A nanobody against an ASCH domain-containing protein

An arginine, set in a helix between a lysine and a tyrosine, is the most distinctive residue of the site considered here on an ASCH domain-containing protein from Actinomycetes. The binder is a nanobody, numbered sequentially along its chain rather than by an antibody convention. All structures and binding outcomes below are computed, and none is measured.

Target sequence: MSARPTAMPVRAHEMGIYKRYFDLIATGRKTTEIRVNDASRKKIKEGSLIRFRCQGDEVLTRVTRVARYANFDEMFDHESVASVNPLATREEQVNNIRQIYPPEREALGVVAIGIQLVDPPRTI

Starting nanobody: QVQLQESGGGLVQAGGSLRLSCAASGSISSNNLMTWYRQAPGKQREWVATMSSSDIKLYASSVEGRFTLSRDNAKNTVYLQMNSLKPEDTAVYYCNLDQGYKEYWGQGTQVTVSS

The predicted pose of the binder on its target:
Amino acid sequence: MSARPTAMPVRAHEMGIYKRYFDLIATGRKTTEIRVNDASRKKIKEGSLIRFRCQGDEVLTRVTRVARYANFDEMFDHESVASVNPLATREEQVNNIRQIYPPEREALGVVAIGIQLVDPPRTI
Amino acid sequence: QVQLQESGGGLVQAGGSLRLSCAASGSISSNNLMTWYRQAPGKQREWVATMSSSDIKLYASSVEGRFTLSRDNAKNTVYLQMNSLKPEDTAVYYCNLDQGYKEYWGQGTQVTVSS
């Protein structure tokens, strides 16, 4: 049994993000987003849309890849450090993300989300 | 409170070189980004290059290989060495400091490249 799809706007996962990371996504320099793999993040799959928001600006991306790891150290063994943030070393990135997420949150597992701009505006 | 002062702009013939400076004063965090933008008449502001506090450098493809960032920590100054200048590099160049919670802008310096 199939239902006729209702004409709906394309749904996207919504994420707020600091300006420095927003700018890297918007210019195509950051192609990997990283998060703790909580219940919300487990819903993200290849083909999903993510809308990043910063200070009234937004950019739409499509998920091209999802990879899950036990922790951030394992993740950076397999993921390009520069694809996550080309302006920080691995050590800086690990230190920064562990200031955001305490060990009990990291213990849930982590996810690397490959993203590609759908409509890449260049704004400042 | 931070203030930024750009300098080093001017008129130069195509193929020539200029060195821009962005001097920062005030309370500067250890985790900052210094960025150059440019804006030509009638065009949108364009990202040019960014330097992190750990000296990682990133360049727009239009300037990579021709422009080089460097820093003098004693003077809190970032430099943009611009070589092999082209008429399309003509613009007002702006310095930006991003400290995570707040960003600051300089007033700009004019670069004009004659053919």
């Amino acid at each position: 049994m199939s239902a006729r799809p209702t004409a709906m706007p394309v749904r996207a996962h919504e994420m707020g993000i600091y300006k420095r990371y927003f700018d890297l996504i918007a210019t195509g320099r950051k192609t990997t987003e990283i998060r703790v793999n909580d219940a919300s993040r487990k819903k993200i799959k290849e083909g999903s849309l993510i809308r990043f928001r910063c200070q009234g600006d937004e950019v739409l991306t499509r998920v091209t890849r999802v990879a899950r790891y036990a922790n951030f150290d394992e993740m950076f063994d397999h993921e390009s450090v520069a694809s996550v943030n080309p302006l920080a070393t691995r050590e800086e990135q690990v230190n920064n993300i562990r200031q955001i997420y305490p060990p009990e949150r990291e213990a849930l597992g982590v996810v690397a989300i490959g993203i590609q701009l759908v409509d890449p505006p260049r704004t400042i | 409170q931070v203030q930024l002062q750009e300098s080093g702009g001017g008129l130069v013939q195509a193929g020539g070189s200029l060195r821009l400076s962005c001097a920062a004063s005030g309370s500067i965090s250890s985790n900052n980004l210094m960025t150059w933008y440019r804006q030509a008449p009638g065009k949108q502001r364009e990202w040019v290059a960014t330097m992190s506090s750990s000296d990682i450098k990133l360049y727009a493809s239009s300037v990579e290989g021709r422009f080089t960032l460097s820093r003098d920590n004693a003077k809190n100054t970032v430099y943009l060495q611009m070589n092999s200048l082209k008429p399309e590099d003509t613009a007002v160049y702006y310095c930006n400091l991003d400290q995570g919670y707040k960003e600051y802008w300089g007033q700009g310096t004019q670069v004009t490249v004659s053919s």

The starting design, which has no reliably modelled position on the target, is the initial running best. Each mutant is made from the running best and compared with it. Substitutions are always in the binder.

Mutant 1. Benchmarked against the running best, asparagine 31 to glutamate ranks lower for predicted binding. The substitution puts a negative charge in place of a neutral amide in CDR1. Neither version settles on the target, so contacts cannot explain the decline, and Asn31 stays.

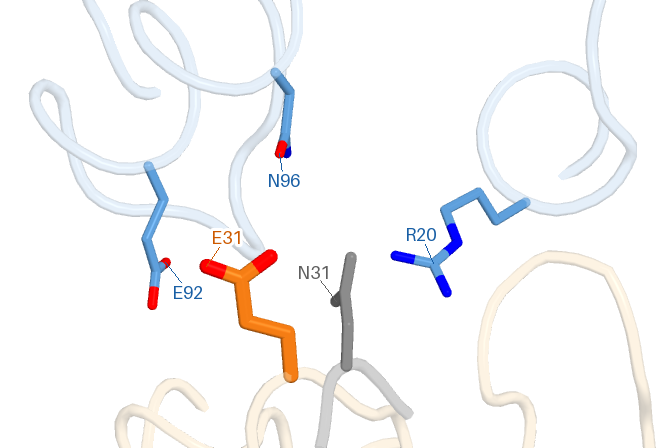
Asparagine 31 to glutamate with target Arg20, Glu92 and Asn96; in all close-ups the old side chain is gray, the new one orange and the target's residues blue. Here and below, any dashes link polar atoms that lie close in one sampled model; the description keeps to bonds found in a majority of the models.

Mutant 2. For isoleucine 56 to histidine, the predicted effect is unfavorable. A branched hydrocarbon in CDR2 becomes a polar ring, but the binding arrangement remains uncertain and offers no structural reason. Ile56 is retained.

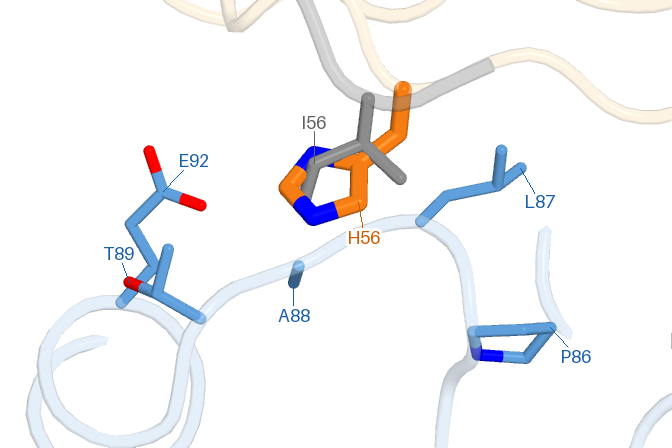
Isoleucine 56 to histidine, with target Pro86 to Thr89 and Glu92.

Mutant 3. Checked in silico, glutamate 103 to methionine looks like a downgrade. CDR3 loses a carboxylate and gains a flexible, nonpolar chain. With neither design placed reliably, the cause is unresolved, and the starting design remains the running best.

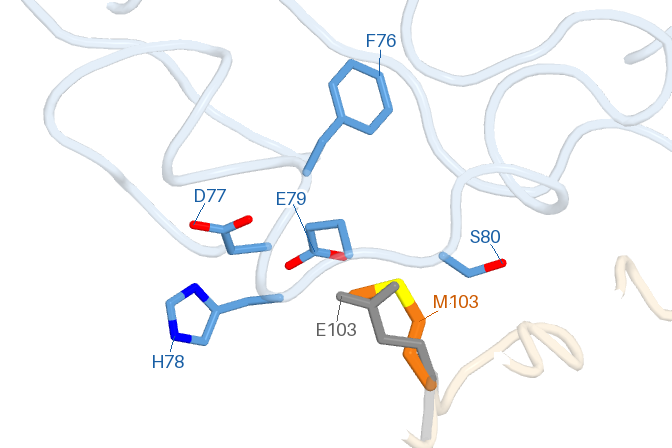
Glutamate 103 to methionine, with the old binder laid onto the new pose and target Phe76 to Ser80 drawn.

Mutant 4. The change of leucine 33 to tyrosine seems to help predicted binding. Where the leucine design has no defined interface, Tyr33 in CDR1 lies against target Arg20 and Leu87 and hydrogen-bonds to target Asn85. A broad ring with a polar tip plausibly suits this spot because it can bridge the helix and the neighboring loop. Tyr33 is carried forward.

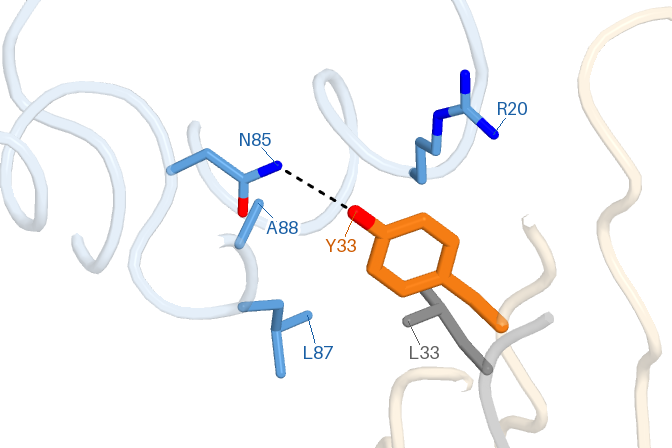
Leucine 33 to tyrosine, with target Arg20, Asn85, Leu87 and Ala88.

Mutant 5. In silico, threonine 50 to leucine should lower affinity sharply. Thr50 in CDR2 rests against target Leu87, whereas the mutant loses its settled position altogether. Although leucine is the more hydrophobic partner, there may be too little room for it here. Thr50 stays.

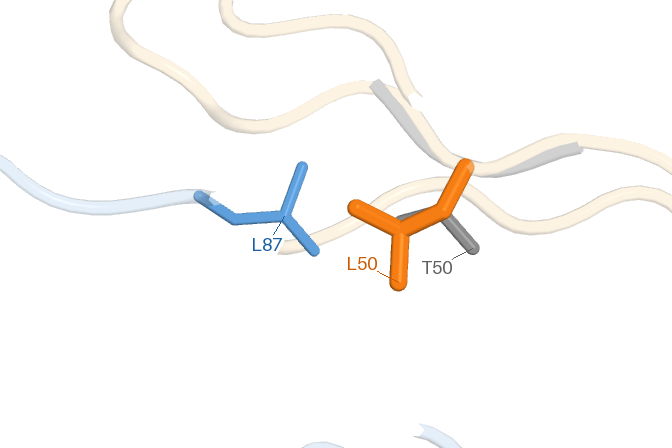
Threonine 50 to leucine, laid onto the earlier design's pose, with target Leu87.

Mutant 6. Against the running best, leucine 58 to phenylalanine ranks far lower for predicted binding. Leu58 in CDR2 nestles among target Arg29, Pro86 and Leu87, and no dependable complex is modelled with phenylalanine. The larger, flat ring probably fits this surface poorly, and it is rejected.

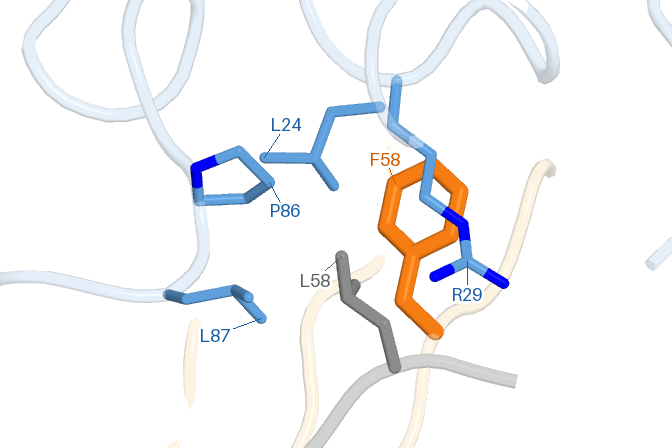
Leucine 58 to phenylalanine, with target Leu24, Arg29, Pro86 and Leu87.

Mutant 7. The computed effect of aspartate 98 to threonine is unfavorable. Asp98 in CDR3 sits against target Arg20, while the threonine mutant cannot be placed with confidence. Removing a negative charge beside the arginine is a likely cause, and Asp98 is kept.

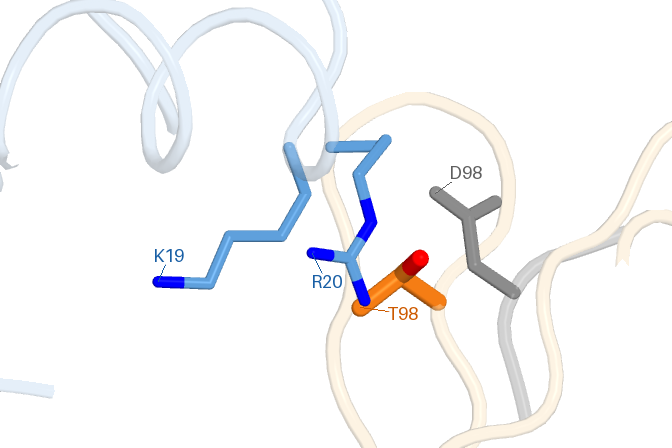
Aspartate 98 to threonine, with target Lys19 and Arg20.

Mutant 8. Modelled together, tyrosine 33 to serine and isoleucine 56 to phenylalanine look like a severe downgrade. In the running best, Tyr33 spans target Arg20, Asn85 and Leu87, and Ile56 covers target Leu87 and Ala88. The mutant has no stable placement. Either the lost ring in CDR1 or the added bulk in CDR2 could be responsible, and both substitutions are dropped.

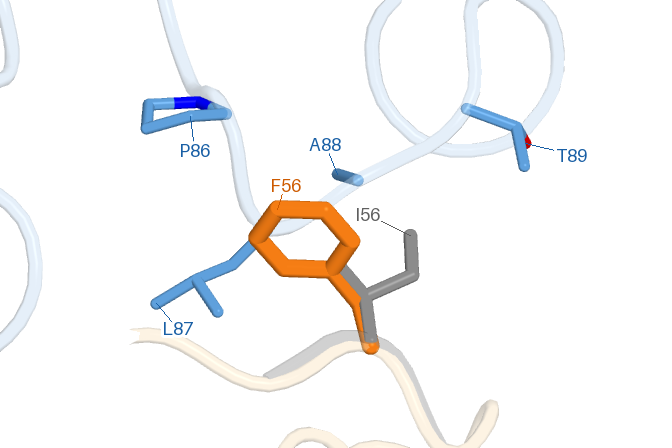
Isoleucine 56 to phenylalanine, laid onto the earlier design's pose, with target Pro86 to Thr89.

Mutant 9. Changing leucine 58 to isoleucine seems to hurt predicted binding. The leucine's contacts with target Arg29, Pro86 and Leu87 give way to an uncertain arrangement. Since isoleucine has the same volume but branches closer to the backbone, this result and mutant 6 suggest that shape matters here beyond hydrophobicity. Leu58 stays.

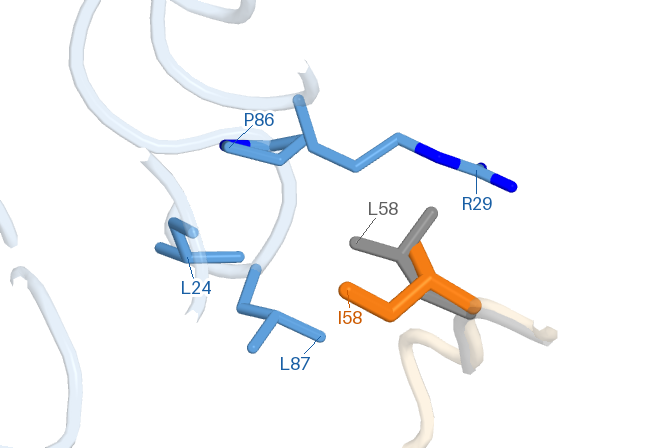
Leucine 58 to isoleucine, with target Leu24, Arg29, Pro86 and Leu87.

Mutant 10. In silico, isoleucine 56 to valine with lysine 57 to proline should greatly reduce affinity. Ile56 lies over target Leu87 and Ala88, Lys57 only grazes Leu87, and the mutant has no well-defined interface. Valine shortens the nonpolar contact and proline may distort the CDR2 backbone, but their effects cannot be separated. Neither is kept.

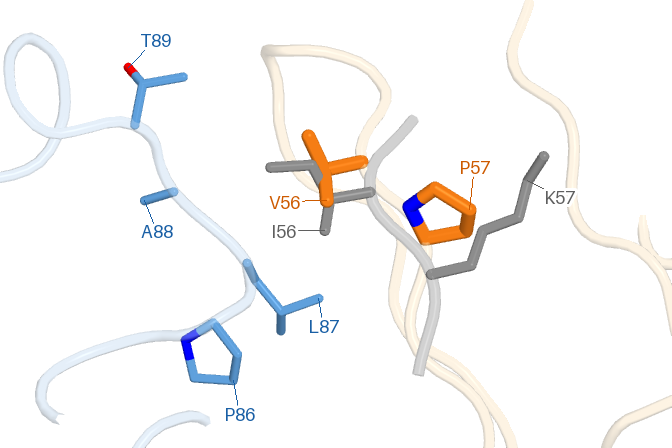
Isoleucine 56 to valine and lysine 57 to proline, with target Pro86 to Thr89.

Mutant 11. Benchmarked against the running best, tyrosine 33 to leucine with serine 52 to isoleucine ranks much lower for predicted binding. Ser52 in CDR2 touches target Leu87 and hydrogen-bonds to its backbone, which an isoleucine side chain cannot do. The mutant also undoes the gain from Tyr33, so its failure to settle on the target cannot be assigned to position 52. Both substitutions are discarded.

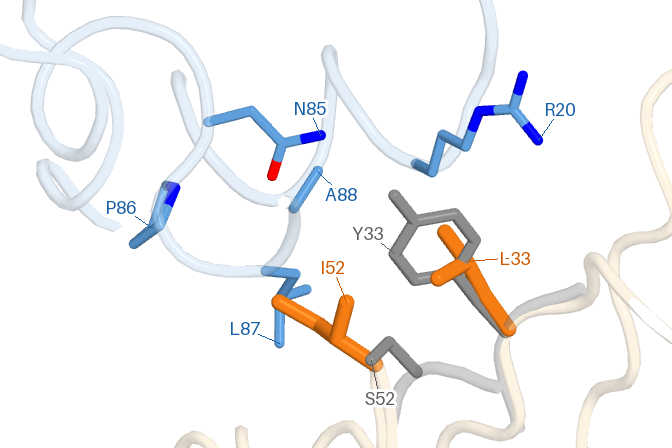
Tyrosine 33 to leucine and serine 52 to isoleucine, laid onto the earlier design's pose, with target Arg20 and Asn85 to Ala88.

Mutant 12. For glutamate 103 to aspartate, the predicted effect is strongly favorable. Both acids hydrogen-bond to target Gln55, so the local contact does not account for the gain. Elsewhere, the backbones of binder Asn31 and Asp98 acquire hydrogen bonds to target Arg20. The shorter side chain may let the binder seat more closely around that arginine while keeping the polar group that methionine lacks. Asp103 joins Tyr33 in the running best.

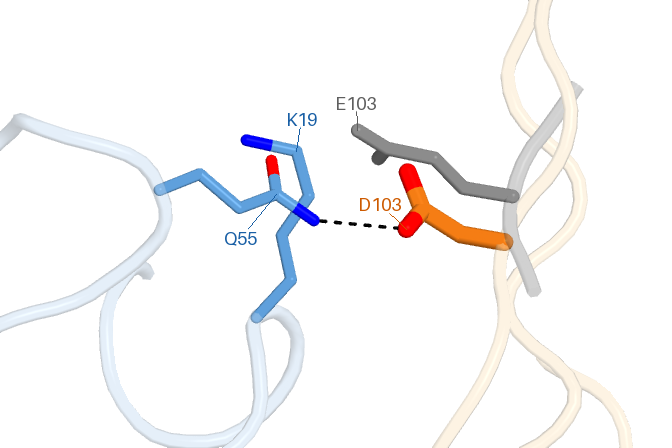
Glutamate 103 to aspartate, with target Lys19 and Gln55.

Mutant 13. Checked in silico, isoleucine 56 to arginine looks like an upgrade. Arginine preserves the packing against target Leu87 and Ala88 and adds a hydrogen bond to the backbone of target Pro86, although binder Ser52 loses its packing with Leu87. Its long stem can apparently stand in for isoleucine while the tip reaches the loop backbone, a combination that the shorter histidine may not offer. Arg56 is carried forward.

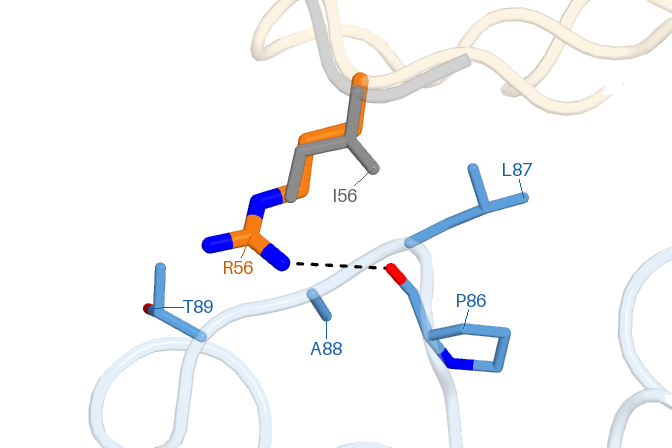
Isoleucine 56 to arginine, with target Pro86 to Thr89.

Mutant 14. Changing lysine 57 to threonine and tyrosine 101 to phenylalanine seems to do little to predicted binding. Position 57 remains at the margin of target Leu87. In CDR3, Phe101 meets target Tyr18 more fully than the tyrosine does, but binder Arg56 loses its bond to target Pro86. These shifts may offset each other, and the running best is unchanged.

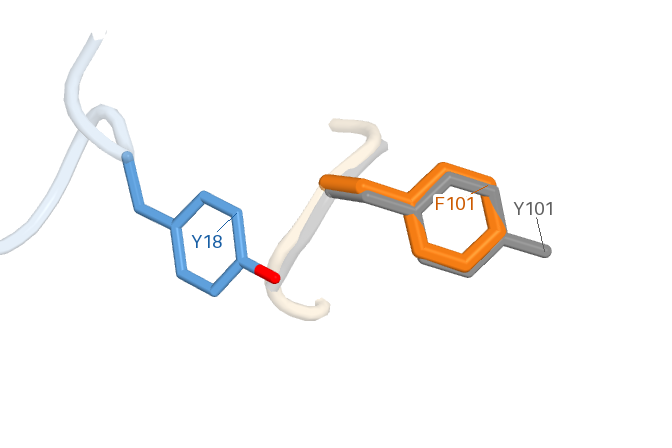
Tyrosine 101 to phenylalanine, with target Tyr18.

Mutant 15. In silico, glycine 100 to methionine with tyrosine 101 to tryptophan should raise affinity. Both original CDR3 residues only skim the target. Met100 now lies among target Tyr18, Arg20, Asn96 and Ile100, while Trp101 contacts target Tyr18 and Gln99 and hydrogen-bonds to the former. In CDR2, Arg56 moves its backbone partner from target Pro86 to Ala88 and reaches Thr89, Ser52 regains its packing with Leu87, and Leu58 leaves Pro86. Covering more target surface with CDR3 probably explains the gain, though neither substitution is tested alone. Both are carried forward.

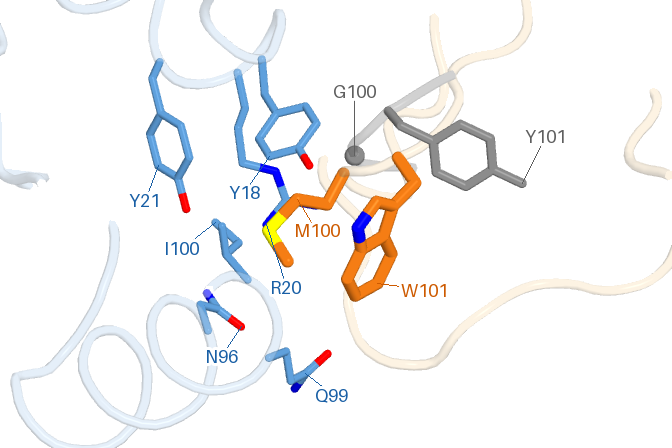
Glycine 100 to methionine and tyrosine 101 to tryptophan, with target Tyr18, Arg20, Tyr21, Asn96, Gln99 and Ile100.

Mutant 16. Compared with the running best, aspartate 98 to glutamate ranks about equally for predicted binding. Either acid forms a salt bridge with target Arg20 and a hydrogen bond to its backbone. Glutamate also reaches target Lys19, and framework Arg45 pairs with target Asp57 while approaching the like charge of Lys19. Against this, the backbone bonds from binder positions 31 and 98 to Arg20 disappear, and Met100 withdraws from target Tyr18 and Arg20. Taken with mutant 7, this suggests that charge matters more than length here. Asp98 stays.

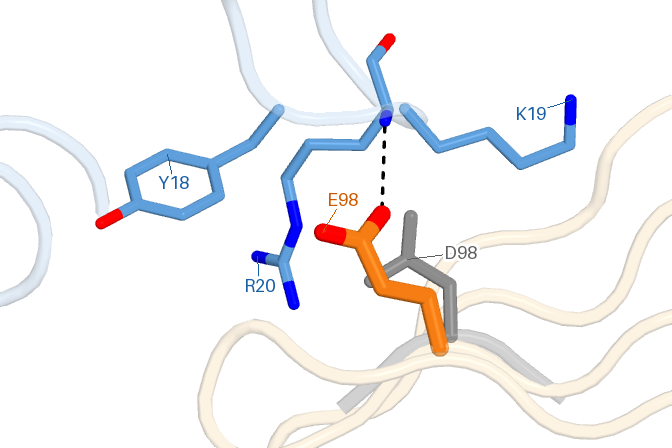
Aspartate 98 to glutamate, with target Tyr18, Lys19 and Arg20.

Mutant 17. For tryptophan 101 to phenylalanine, essentially no effect is predicted. Phenylalanine gives up the hydrogen bond to target Tyr18 but still rests against Tyr18 and Gln99, and adds target Ile100. Binder Met100 trades Tyr18 for Gln99. The hydrogen bond therefore appears dispensable when a ring covers this patch. Trp101 is retained.

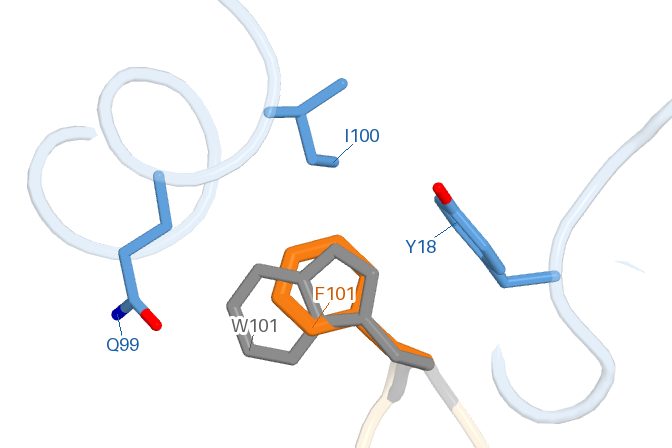
Tryptophan 101 to phenylalanine, with target Tyr18, Gln99 and Ile100.

Mutant 18. Checked in silico, tyrosine 33 to isoleucine looks like a downgrade. Isoleucine still touches target Arg20 but loses Leu87 and the hydrogen bond to Asn85. Binder Asn31 also loses its bonds to Arg20, and Arg56 its bond to target Ala88, which new contacts from Arg45 and Trp101 evidently do not offset. An aliphatic chain seems unable to bridge helix and loop, as the original leucine also suggests. Tyr33 stays.

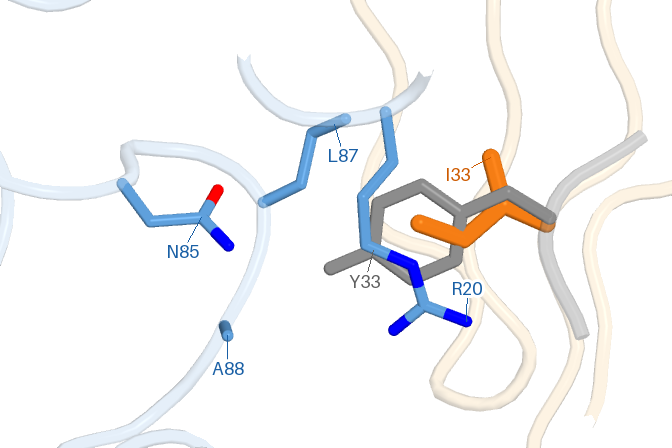
Tyrosine 33 to isoleucine, with target Arg20, Asn85, Leu87 and Ala88.

Mutant 19. The change of tyrosine 33 to serine seems to hurt predicted binding badly. Serine makes no persistent target contact, and binder Asn31 again loses its bonds to target Arg20. Arg56 shifts from target Ala88 back to Pro86, and Trp101 picks up target Arg20 and Tyr21. A hydroxyl without the ring apparently has too little reach, and this loss alone could account for mutant 8. The substitution is rejected.

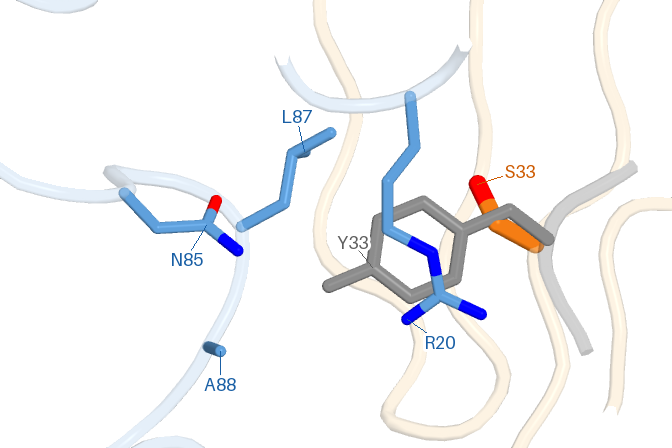
Tyrosine 33 to serine, with target Arg20, Asn85, Leu87 and Ala88.

The overall best is mutant 15, which carries Tyr33, Arg56, Met100, Trp101 and Asp103. It is predicted to bind far better than the starting design, through a confidently modelled interface.

Final nanobody: QVQLQESGGGLVQAGGSLRLSCAASGSISSNNYMTWYRQAPGKQREWVATMSSSDRKLYASSVEGRFTLSRDNAKNTVYLQMNSLKPEDTAVYYCNLDQMWKDYWGQGTQVTVSS

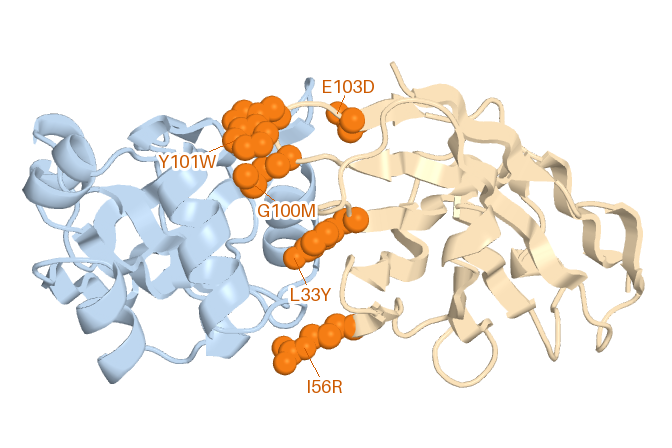
The whole final complex, with the target pale blue, the binder pale orange and the side chains that differ from the start as orange spheres.

The predictions favor a binder that holds both target Arg20 and the loop around Leu87. Tyrosine at binder position 33 joins the two. Around the arginine, Asn31 supplies hydrogen bonds and position 98 needs an acid of either length. Around the leucine, the preferred residues are a small threonine at 50, leucine at 58 and arginine at 56, with Ser52 bonded to the loop backbone.

In CDR3, the models favor methionine at 100 together with tryptophan or phenylalanine at 101, covering target Tyr18 and the nearby helix. They also favor the short aspartate at 103, facing target Gln55. Framework Tyr37, Trp47 and Trp105 extend the interface over target Lys19, Asp23, Thr27 and Arg29, although their importance is untested.

The predictions argue against small or aliphatic residues at 33, leucine at 50, a ring or altered branching at 58, and loss of the acid at 98. Glutamate at 31, histidine at 56 and methionine at 103 are also disfavored, though only in a design with no settled interface. Added hydrophobic bulk appears useful where CDR3 leaves target surface uncovered, and costly at 50 and 58, where CDR2 already meets Leu87.